# Replacements in a minibinder against a mimosoid trypsin inhibitor

The starting design was a 66-residue minibinder that lay with its second helix across loops of the target, a trypsin inhibitor from the mimosoid clade.

Starting design: MKLTKEQLDELTLEQVGNMIKDMKIVVKNYNERIKNGEPVALSKEDIEEMQEDIAEFQEHVLKRMQ

Target: QVLVDLDGDPLYNGMSYYILPVARGKGGGLELARTGSESCPRTVVQTRSETSRGLPARLASPYRILIGSNIPLTIEFQPQKPYSCHGHSSRSLQWKVEKTQMVKIASSDEEQRLFGPFQIQPYRNHYKLVYCESESRNHHDDCRDLGISIDDQQNRLLVVKNGDPLVVQFAKANRGGDD

Here is the predicted structure of the unmutated complex.
Amino acid sequence: QVLVDLDGDPLYNGMSYYILPVARGKGGGLELARTGSESCPRTVVQTRSETSRGLPARLASPYRILIGSNIPLTIEFQPQKPYSCHGHSSRSLQWKVEKTQMVKIASSDEEQRLFGPFQIQPYRNHYKLVYCESESRNHHDDCRDLGISIDDQQNRLLVVKNGDPLVVQFAKANRGGDD
Amino acid sequence: MKLTKEQLDELTLEQVGNMIKDMKIVVKNYNERIKNGEPVALSKEDIEEMQEDIAEFQEHVLKRMQ
């Protein structure tokens, strides 16, 4: 099935998109925040600001032209203002799942992957994000939904959970300089 | 597409097939939107180049299946 952005264009491999909620009143796009004992904002969260689109995210999969359903992909934030934080050594803002639950950015260049564990799937006339990395062998790669869990500090964490996915849509980010 | 012959040879037939499938989807989406009078992001020239790339990749697959 063809995955499309809000303009009806296919999602192109290696292009950047804002990942936006469909539901109103619960926050805006996805961005980074400091959570727990983090010295740098490394946790992927839904911004509480309803009008913020969050950070653009590059969607990529090797040897593809389009991002289709059930295609393993990497997701990597591509902020217009360079990410800079003392204590963060990786140049990559590629998403990973920590301890099988929380979505964070990679903490080192060694954690970068060419074949990512994420997929985009159709869901209720829009899309959901899923995490599909097998913890044993890949013979039983069931994908688990990414949804929102609220922590004690009211961060809207992007987490692995079944049965309550964040329903998303995609808006083009890197449109070029004519705006 | 800007793959060299050497780069194309390094891909599996499945990978090449997936790229052909994707490019055909792009062309189909473009043609449907033009037919319906809807705006398109790609130029006619982009589509013509992609159709040439599809043909090149298909020939590559046939050559490797000998």
């Amino acid at each position: 099935q063809v995955l499309v952005d809000l303009d009806g264009d296919p999602l192109y491999n290696g292009m950047s998109y804002y990942i936006l909620p469909v539901a109103r009143g619960k926050g805006g796009g996805l961005e980074l925040a400091r959570t727990g004992s983090e010295s740098c904002p490394r946790t992927v969260v839904q911004t509480r600001s309803e009008t913020s689109r969050g950070l653009p995210a590059r969607l990529a999969s090797p040897y593809r032209i389009l991002i289709g359903s059930n295609i393993p992909l990497t997701i990597e934030f591509q902020p217009q203002k360079p990410y800079s934080c003392h204590g963060h050594s990786s140049r990559s803002l590629q998403w990973k799942v920590e301890k099988t639950q929380m979505v964070k950015i990679a903490s080192s260049d060694e954690e970068q992957r060419l074949f990512g564990p994420f997929q985009i799937q159709p869901y209720r006339n829009h899309y959901k994000l899923v995490y599909c990395e097998s913890e044993s062998r890949n013979h039983h790669d069931d994908c688990r939904d990414l949804g929102i869990s609220i922590d004690d500090q009211q961060n809207r964490l992007l987490v692995v959970k079944n049965g309550d996915p964040l329903v998303v849509q995609f808006a083009k980010a890197n449109r070029g300089g004519d705006d | 597409m800007k793959l060299t012959k050497e780069q194309l040879d390094e891909l599996t037939l499945e990978q090449v097939g997936n790229m052909i499938k994707d490019m055909k989807i792009v062309v189909k989406n473009y043609n449907e939107r033009i037919k319906n009078g809807e705006p398109v992001a790609l130029s006619k020239e982009d589509i013509e180049e992609m159709q040439e790339d599809i043909a090149e990749f298909q020939e590559h697959v046939l050559k490797r299946m000998q």

The early part of that helix met target Tyr63, Arg64 and Ile65, its middle covered Leu66, Val2 and Tyr12, and its far end reached the loop from Asp7 to Pro10. All structures and binding effects described here were predicted by computation, and none was measured. Each variant was made from the incumbent, the best design so far, and a replacement was carried forward only if it improved on that design.

## 1. D22M

Binder Asp22, in helix 2, formed a salt bridge with target Arg64 and lay against Ile65 and Leu66, hydrogen-bonding to their backbone. As a variant of the incumbent, D22M was predicted to be a far weaker binder. No reliable bound arrangement emerged, probably because methionine has neither the charge nor the oxygens that those polar contacts need.

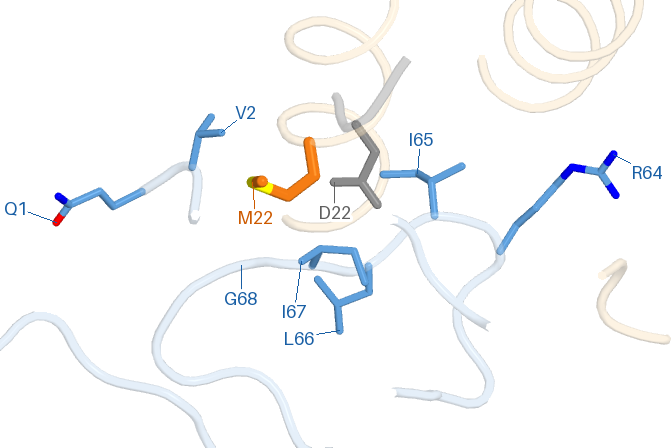
D22M is shown with the old side chain in gray, the new one in orange, and target residues, including Arg64, Ile65 and Leu66, in blue. Each close-up shows one of several predicted models, with close polar atoms joined by dashes; a bond that most other predictions lack is treated as absent in the text.

## 2. M23I

Binder Met23, in helix 2, only grazed target Ile65. With M23I in place, the binder was expected to bind much worse. Ile23 settled against Ile65, while binder Met19 lost its contact with that residue. A stiff, β-branched side chain may have disturbed the fit of its neighbours.

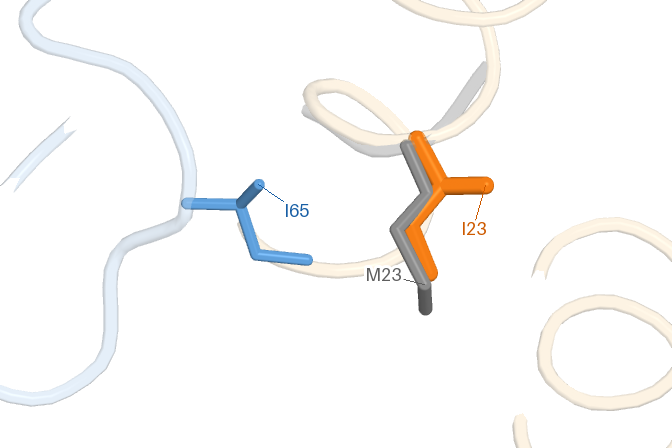
M23I is shown beside target Ile65.

## 3. D22V

Valine replaced binder Asp22, the partner of target Arg64 and of the Ile65 and Leu66 backbone. In the model, the D22V variant seemed to bind far less strongly than the incumbent. Its position on the target was uncertain. Valine is close to aspartate in size, which suggests that the missing polar group mattered more than bulk.

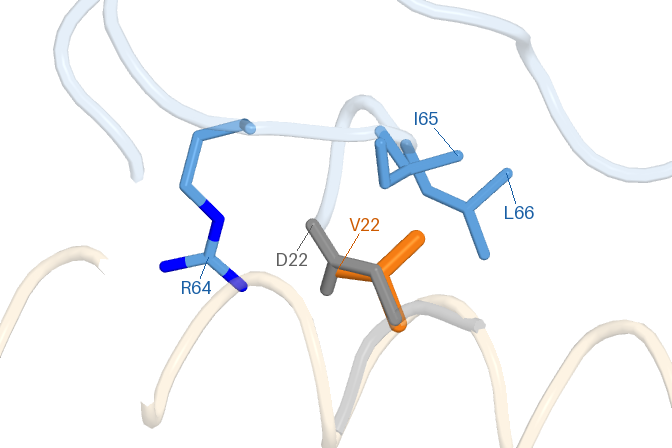
D22V is laid onto the earlier design's pose, with target Arg64, Ile65 and Leu66.

## 4. D46E

Binder Asp46, in helix 3, had no lasting contact with the target. The predicted consequence of D46E was roughly preserved binding, and the incumbent stayed. Glu46 made no steady contact either, so lengthening the side chain while keeping its charge presumably changed little.

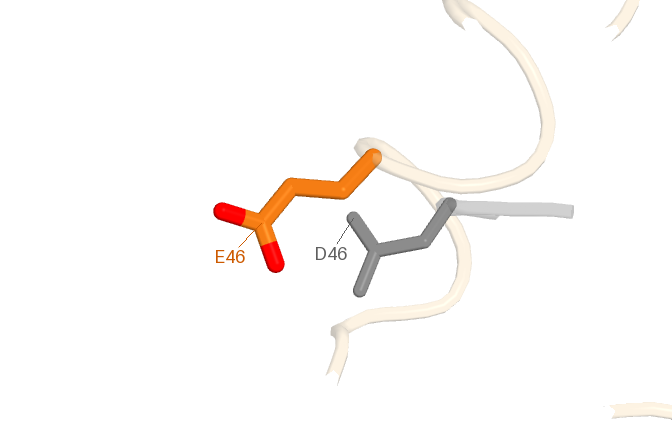
D46E is shown with no target residue near enough to draw.

## 5. R33A

Binder Arg33, at the far end of helix 2, hydrogen-bonded to the backbone of target Asp7 and Gly8, rested on Gly8 and formed a salt bridge with Asp9. Bearing R33A, the binder was computed to bind far less strongly. It could not be placed with confidence. Alanine is short and uncharged, and probably left this acidic loop without a partner.

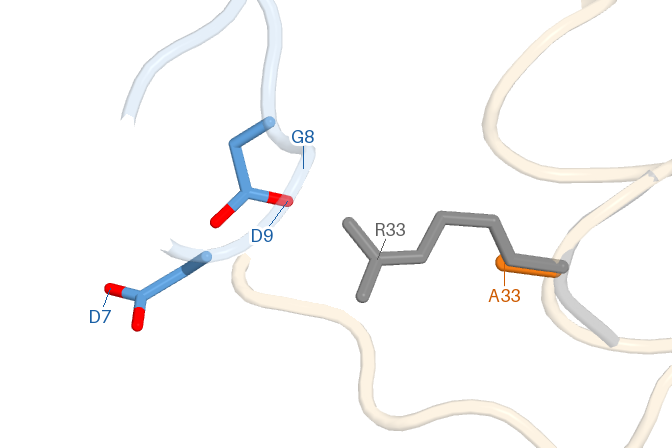
R33A is overlaid on the earlier design's pose, with target Asp7, Gly8 and Asp9.

## 6. D22N

This replacement put an amide in place of the binder carboxylate that held target Arg64 and the Ile65 and Leu66 backbone. The D22N variant was modelled as a much weaker binder than the incumbent. No dependable binding geometry was found. Asparagine keeps aspartate's shape but loses the charge and swaps a hydrogen-bond acceptor for a donor, so the carboxylate itself appeared to be needed.

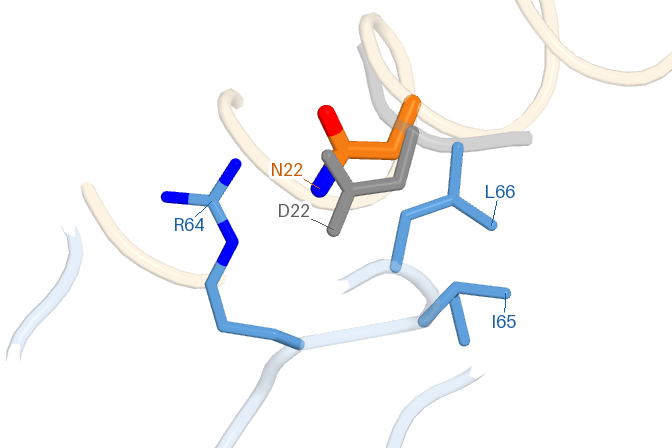
D22N is laid onto the earlier design's pose, beside target Arg64, Ile65 and Leu66.

## 7. N18D

Binder Asn18, in helix 2, lay against target Arg64. With N18D in place, the binder was predicted to bind worse. Asp18 kept that contact and added a salt bridge to Arg64, so the contacts did not explain the loss. In general, an exposed ion pair may not repay the cost of stripping water from its charges.

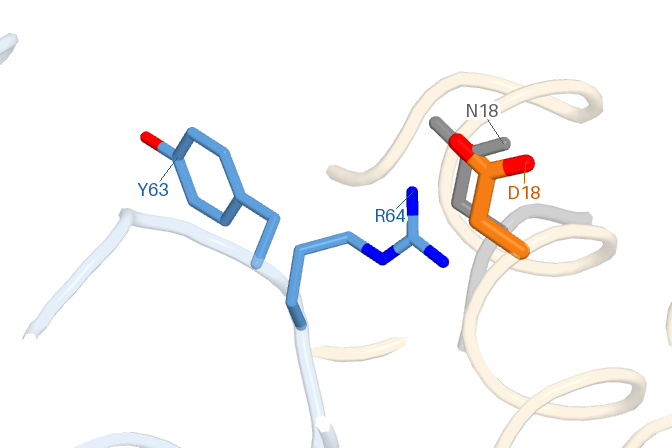
N18D is shown with target Tyr63 and Arg64.

## 8. M19F

Binder Met19, in helix 2, rested on target Tyr63 and Ile65. By prediction, the M19F variant appeared to bind far less strongly than the incumbent. The modelled complex was too uncertain to assign new contacts. In this design, a rigid and wholly nonpolar ring may have fitted poorly where methionine could bend.

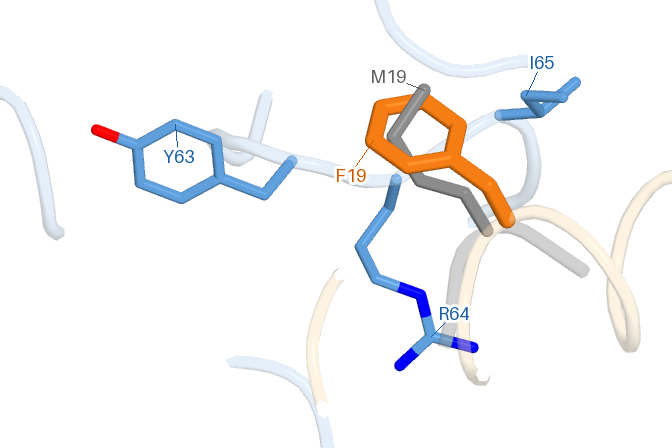
M19F is shown with target Tyr63, Arg64 and Ile65.

## 9. N18Y

Tyrosine replaced binder Asn18, which touched target Arg64. The computed consequence of N18Y was greatly weakened binding. The binder had no well-defined placement, perhaps because the ring crowded the Arg64 loop. Together with N18D, this suggested a preference for a small, neutral side chain.

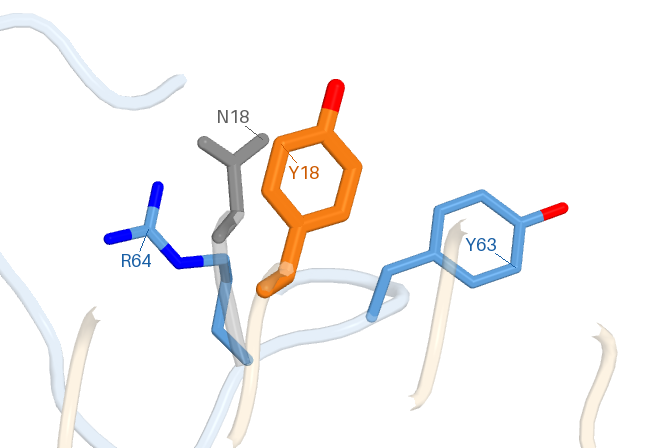
N18Y is shown beside target Tyr63 and Arg64.

## 10. V26W

Binder Val26, in helix 2, nestled against target Tyr12 and Leu66. Bearing V26W, the binder was expected to bind much less strongly. No trustworthy complex resulted. Tryptophan was probably too large for a spot where the helix ran close to the target.

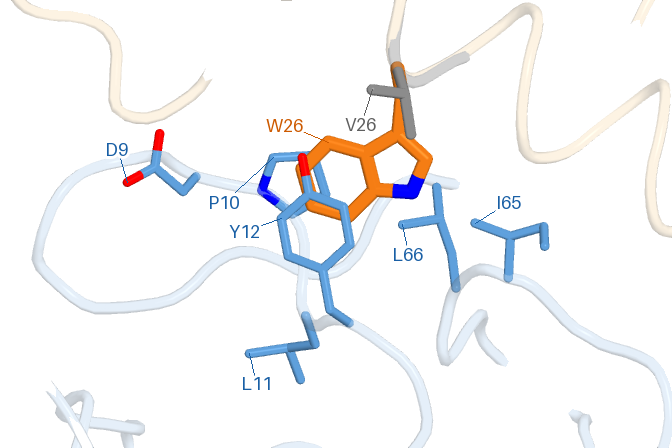
V26W is overlaid on the earlier design's pose, with target residues including Pro10, Tyr12 and Leu66.

## 11. V26M

Methionine took the place of binder Val26, against target Tyr12 and Leu66. As a variant of the incumbent, V26M was predicted to be a far weaker binder. Its placement was again unresolved. Even a flexible nonpolar chain did not serve, which suggests that valine's compact shape mattered.

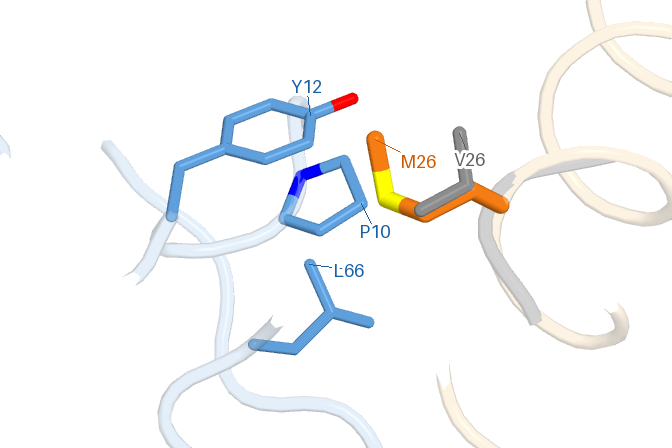
V26M is laid onto the earlier design's pose, with target Pro10, Tyr12 and Leu66.

## 12. R33M

Methionine replaced binder Arg33, which engaged target Asp7, Gly8 and Asp9. With R33M in place, the binder was modelled to bind far worse. Met33 only brushed that loop, and binder Ile25 lost target Val2, although binder Leu42 gained contact with target Tyr12. Since neither alanine nor the longer methionine could stand in, arginine's charged, hydrogen-bonding tip was the likely requirement.

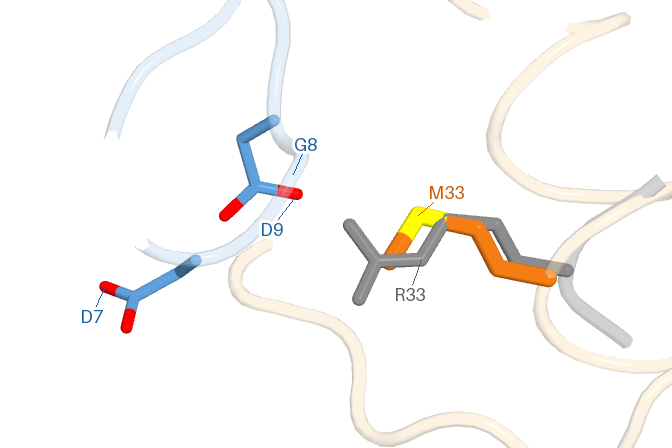
R33M is shown with target Asp7, Gly8 and Asp9.

## 13. I25T

Binder Ile25, in helix 2, covered target Val2 and Leu66. In the model, the I25T variant seemed to bind much less strongly than the incumbent. Thr25 touched the same residues, so no lost partner accounted for the drop. A smaller side chain bearing a hydroxyl plausibly covered this nonpolar patch less well.

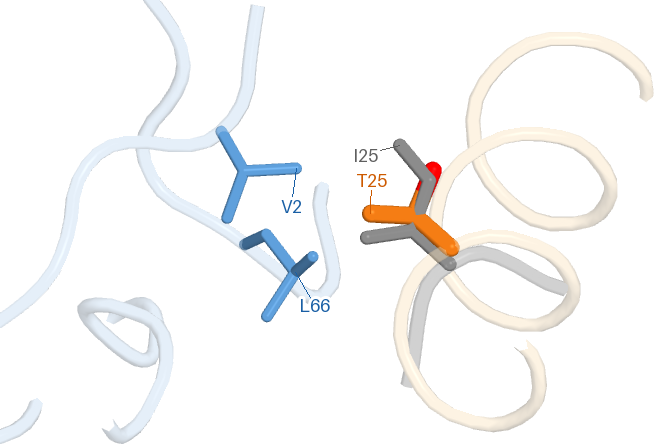
I25T is shown with target Val2 and Leu66.

## 14. N29F

Binder Asn29, in helix 2, sat against target Pro10. The predicted consequence of N29F was strengthened binding, and this variant became the incumbent. Phe29 kept Pro10 and also reached target Val2 and Val4. The ring probably buried a hydrophobic surface that the short, polar asparagine had left open.

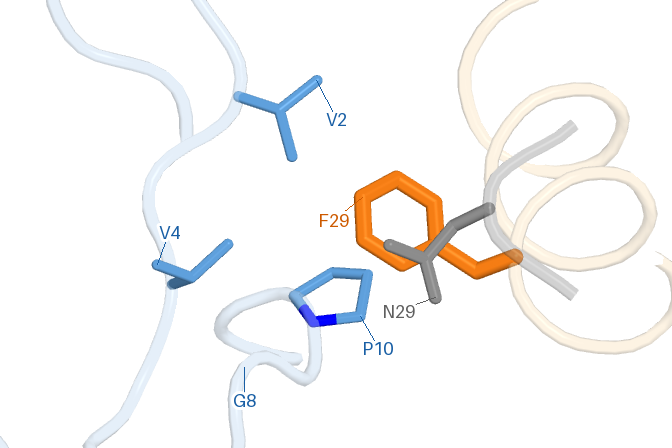
N29F is shown with target Val2, Val4, Gly8 and Pro10.

## 15. M19Y

In the incumbent carrying Phe29, binder Met19 still touched target Tyr63 and Ile65. Bearing M19Y, the binder was computed to bind more strongly, and the replacement was carried forward. Tyr19 kept those contacts and added target Arg64, while binder Lys21 came near Arg64, a potentially repulsive pairing.

Broader coverage of the loop may have helped, but a ring alone cannot be the explanation, given M19F. Either tyrosine's hydroxyl or the presence of Phe29 could have made the difference, and no variant separated them.

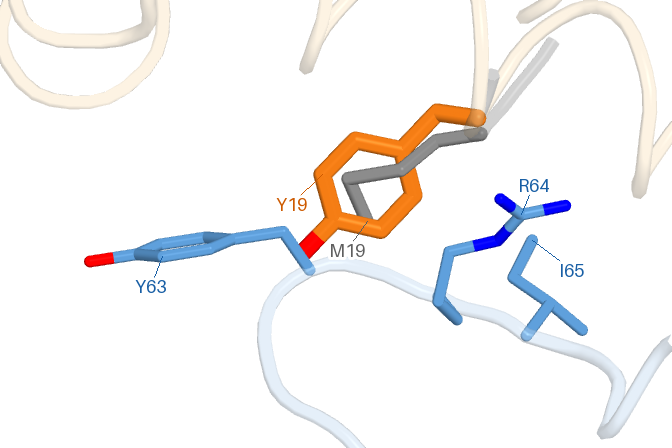
M19Y is shown with target Tyr63, Arg64 and Ile65.

## 16. L42K

Binder Leu42, in a loop, made only glancing contact with target Tyr12. The L42K variant was predicted to be a weaker binder than the incumbent. Lys42 lay against Tyr12, but binder Val26 lost that residue, and binder Arg33 lost its hydrogen bond to target Asp7 and its salt bridge with Asp9. The new peripheral contact may have shifted helix 2 away from more valuable ones.

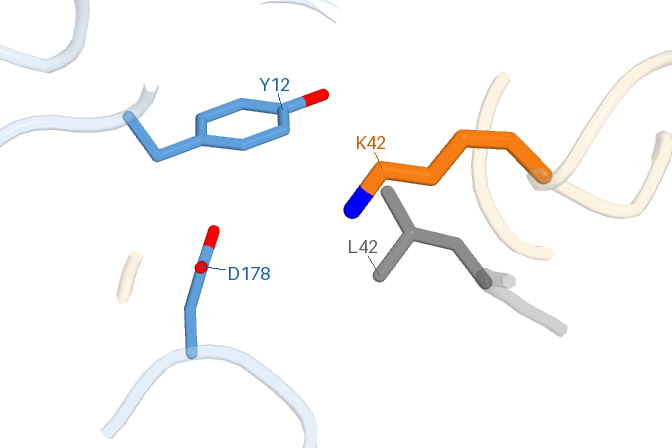
L42K is shown with target Tyr12 and Asp178.

## 17. Y19I

Binder Tyr19 spanned target Tyr63, Arg64 and Ile65. With Y19I in place, the binder was expected to bind worse, so Tyr19 stayed. Ile19 retained Tyr63 and Ile65 but lost Arg64, and binder Lys21 no longer sat close to that arginine. Tyrosine's particular fit along the loop apparently outweighed any relief of charge repulsion.

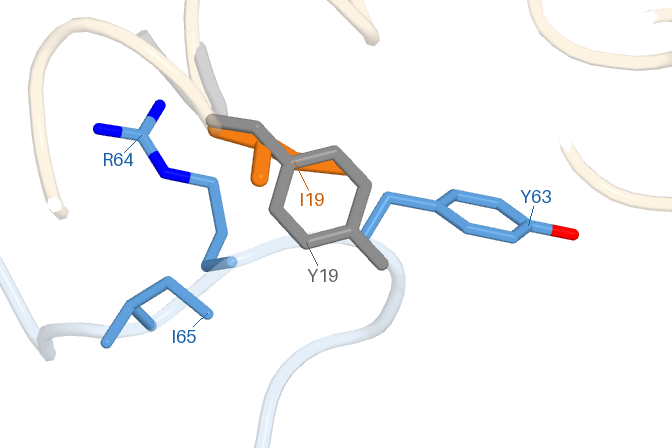
Y19I is shown with target Tyr63, Arg64 and Ile65.

## The final design and what the target wants

The best design was N29F+M19Y, predicted to bind far better than the starting design, with a confidently modelled interface.

Final design: MKLTKEQLDELTLEQVGNYIKDMKIVVKFYNERIKNGEPVALSKEDIEEMQEDIAEFQEHVLKRMQ

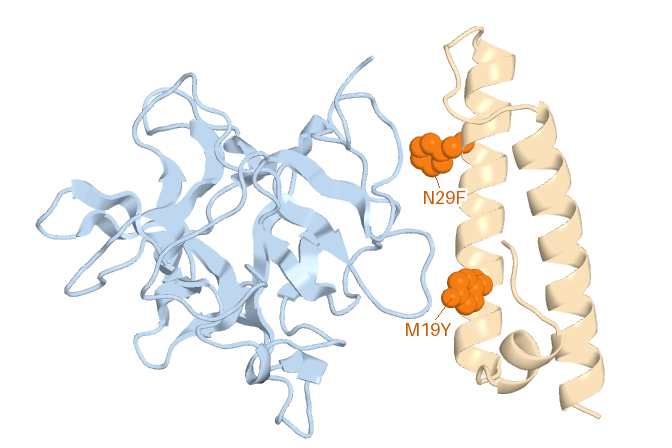
The whole final complex is shown with the target in pale blue, the binder in pale orange, and the side chains changed by N29F+M19Y as orange spheres.

The predictions favored a helix with hydrophobic side chains between charged anchors. Binder position 22 needed aspartate for target Arg64 and the Ile65 and Leu66 backbone, and position 33 needed arginine for target Asp9 and the Asp7 backbone. Between them, the preferred binder residues were nonpolar Ile25 on target Val2 and Leu66, compact Val26 on Tyr12 and Leu66, and aromatic Phe29 on Val2, Val4 and Pro10.

Along the target's Tyr63 to Ile65 stretch, the predictions favored binder Tyr19, at least alongside Phe29. They also favored flexible Met23 against target Ile65, and neutral Asn18, which hydrogen-bonded to target Arg64 in the final model. Binder Met1, Leu11 and Gln15 touched this stretch too but were never varied.

The predictions argued against neutralizing either anchor, enlarging binder Val26, making position 25 smaller and polar, or placing isoleucine at 23. They also disfavored aspartate or tyrosine at 18 and lysine at 42. A new contact, even a salt bridge, did not by itself mean stronger predicted binding.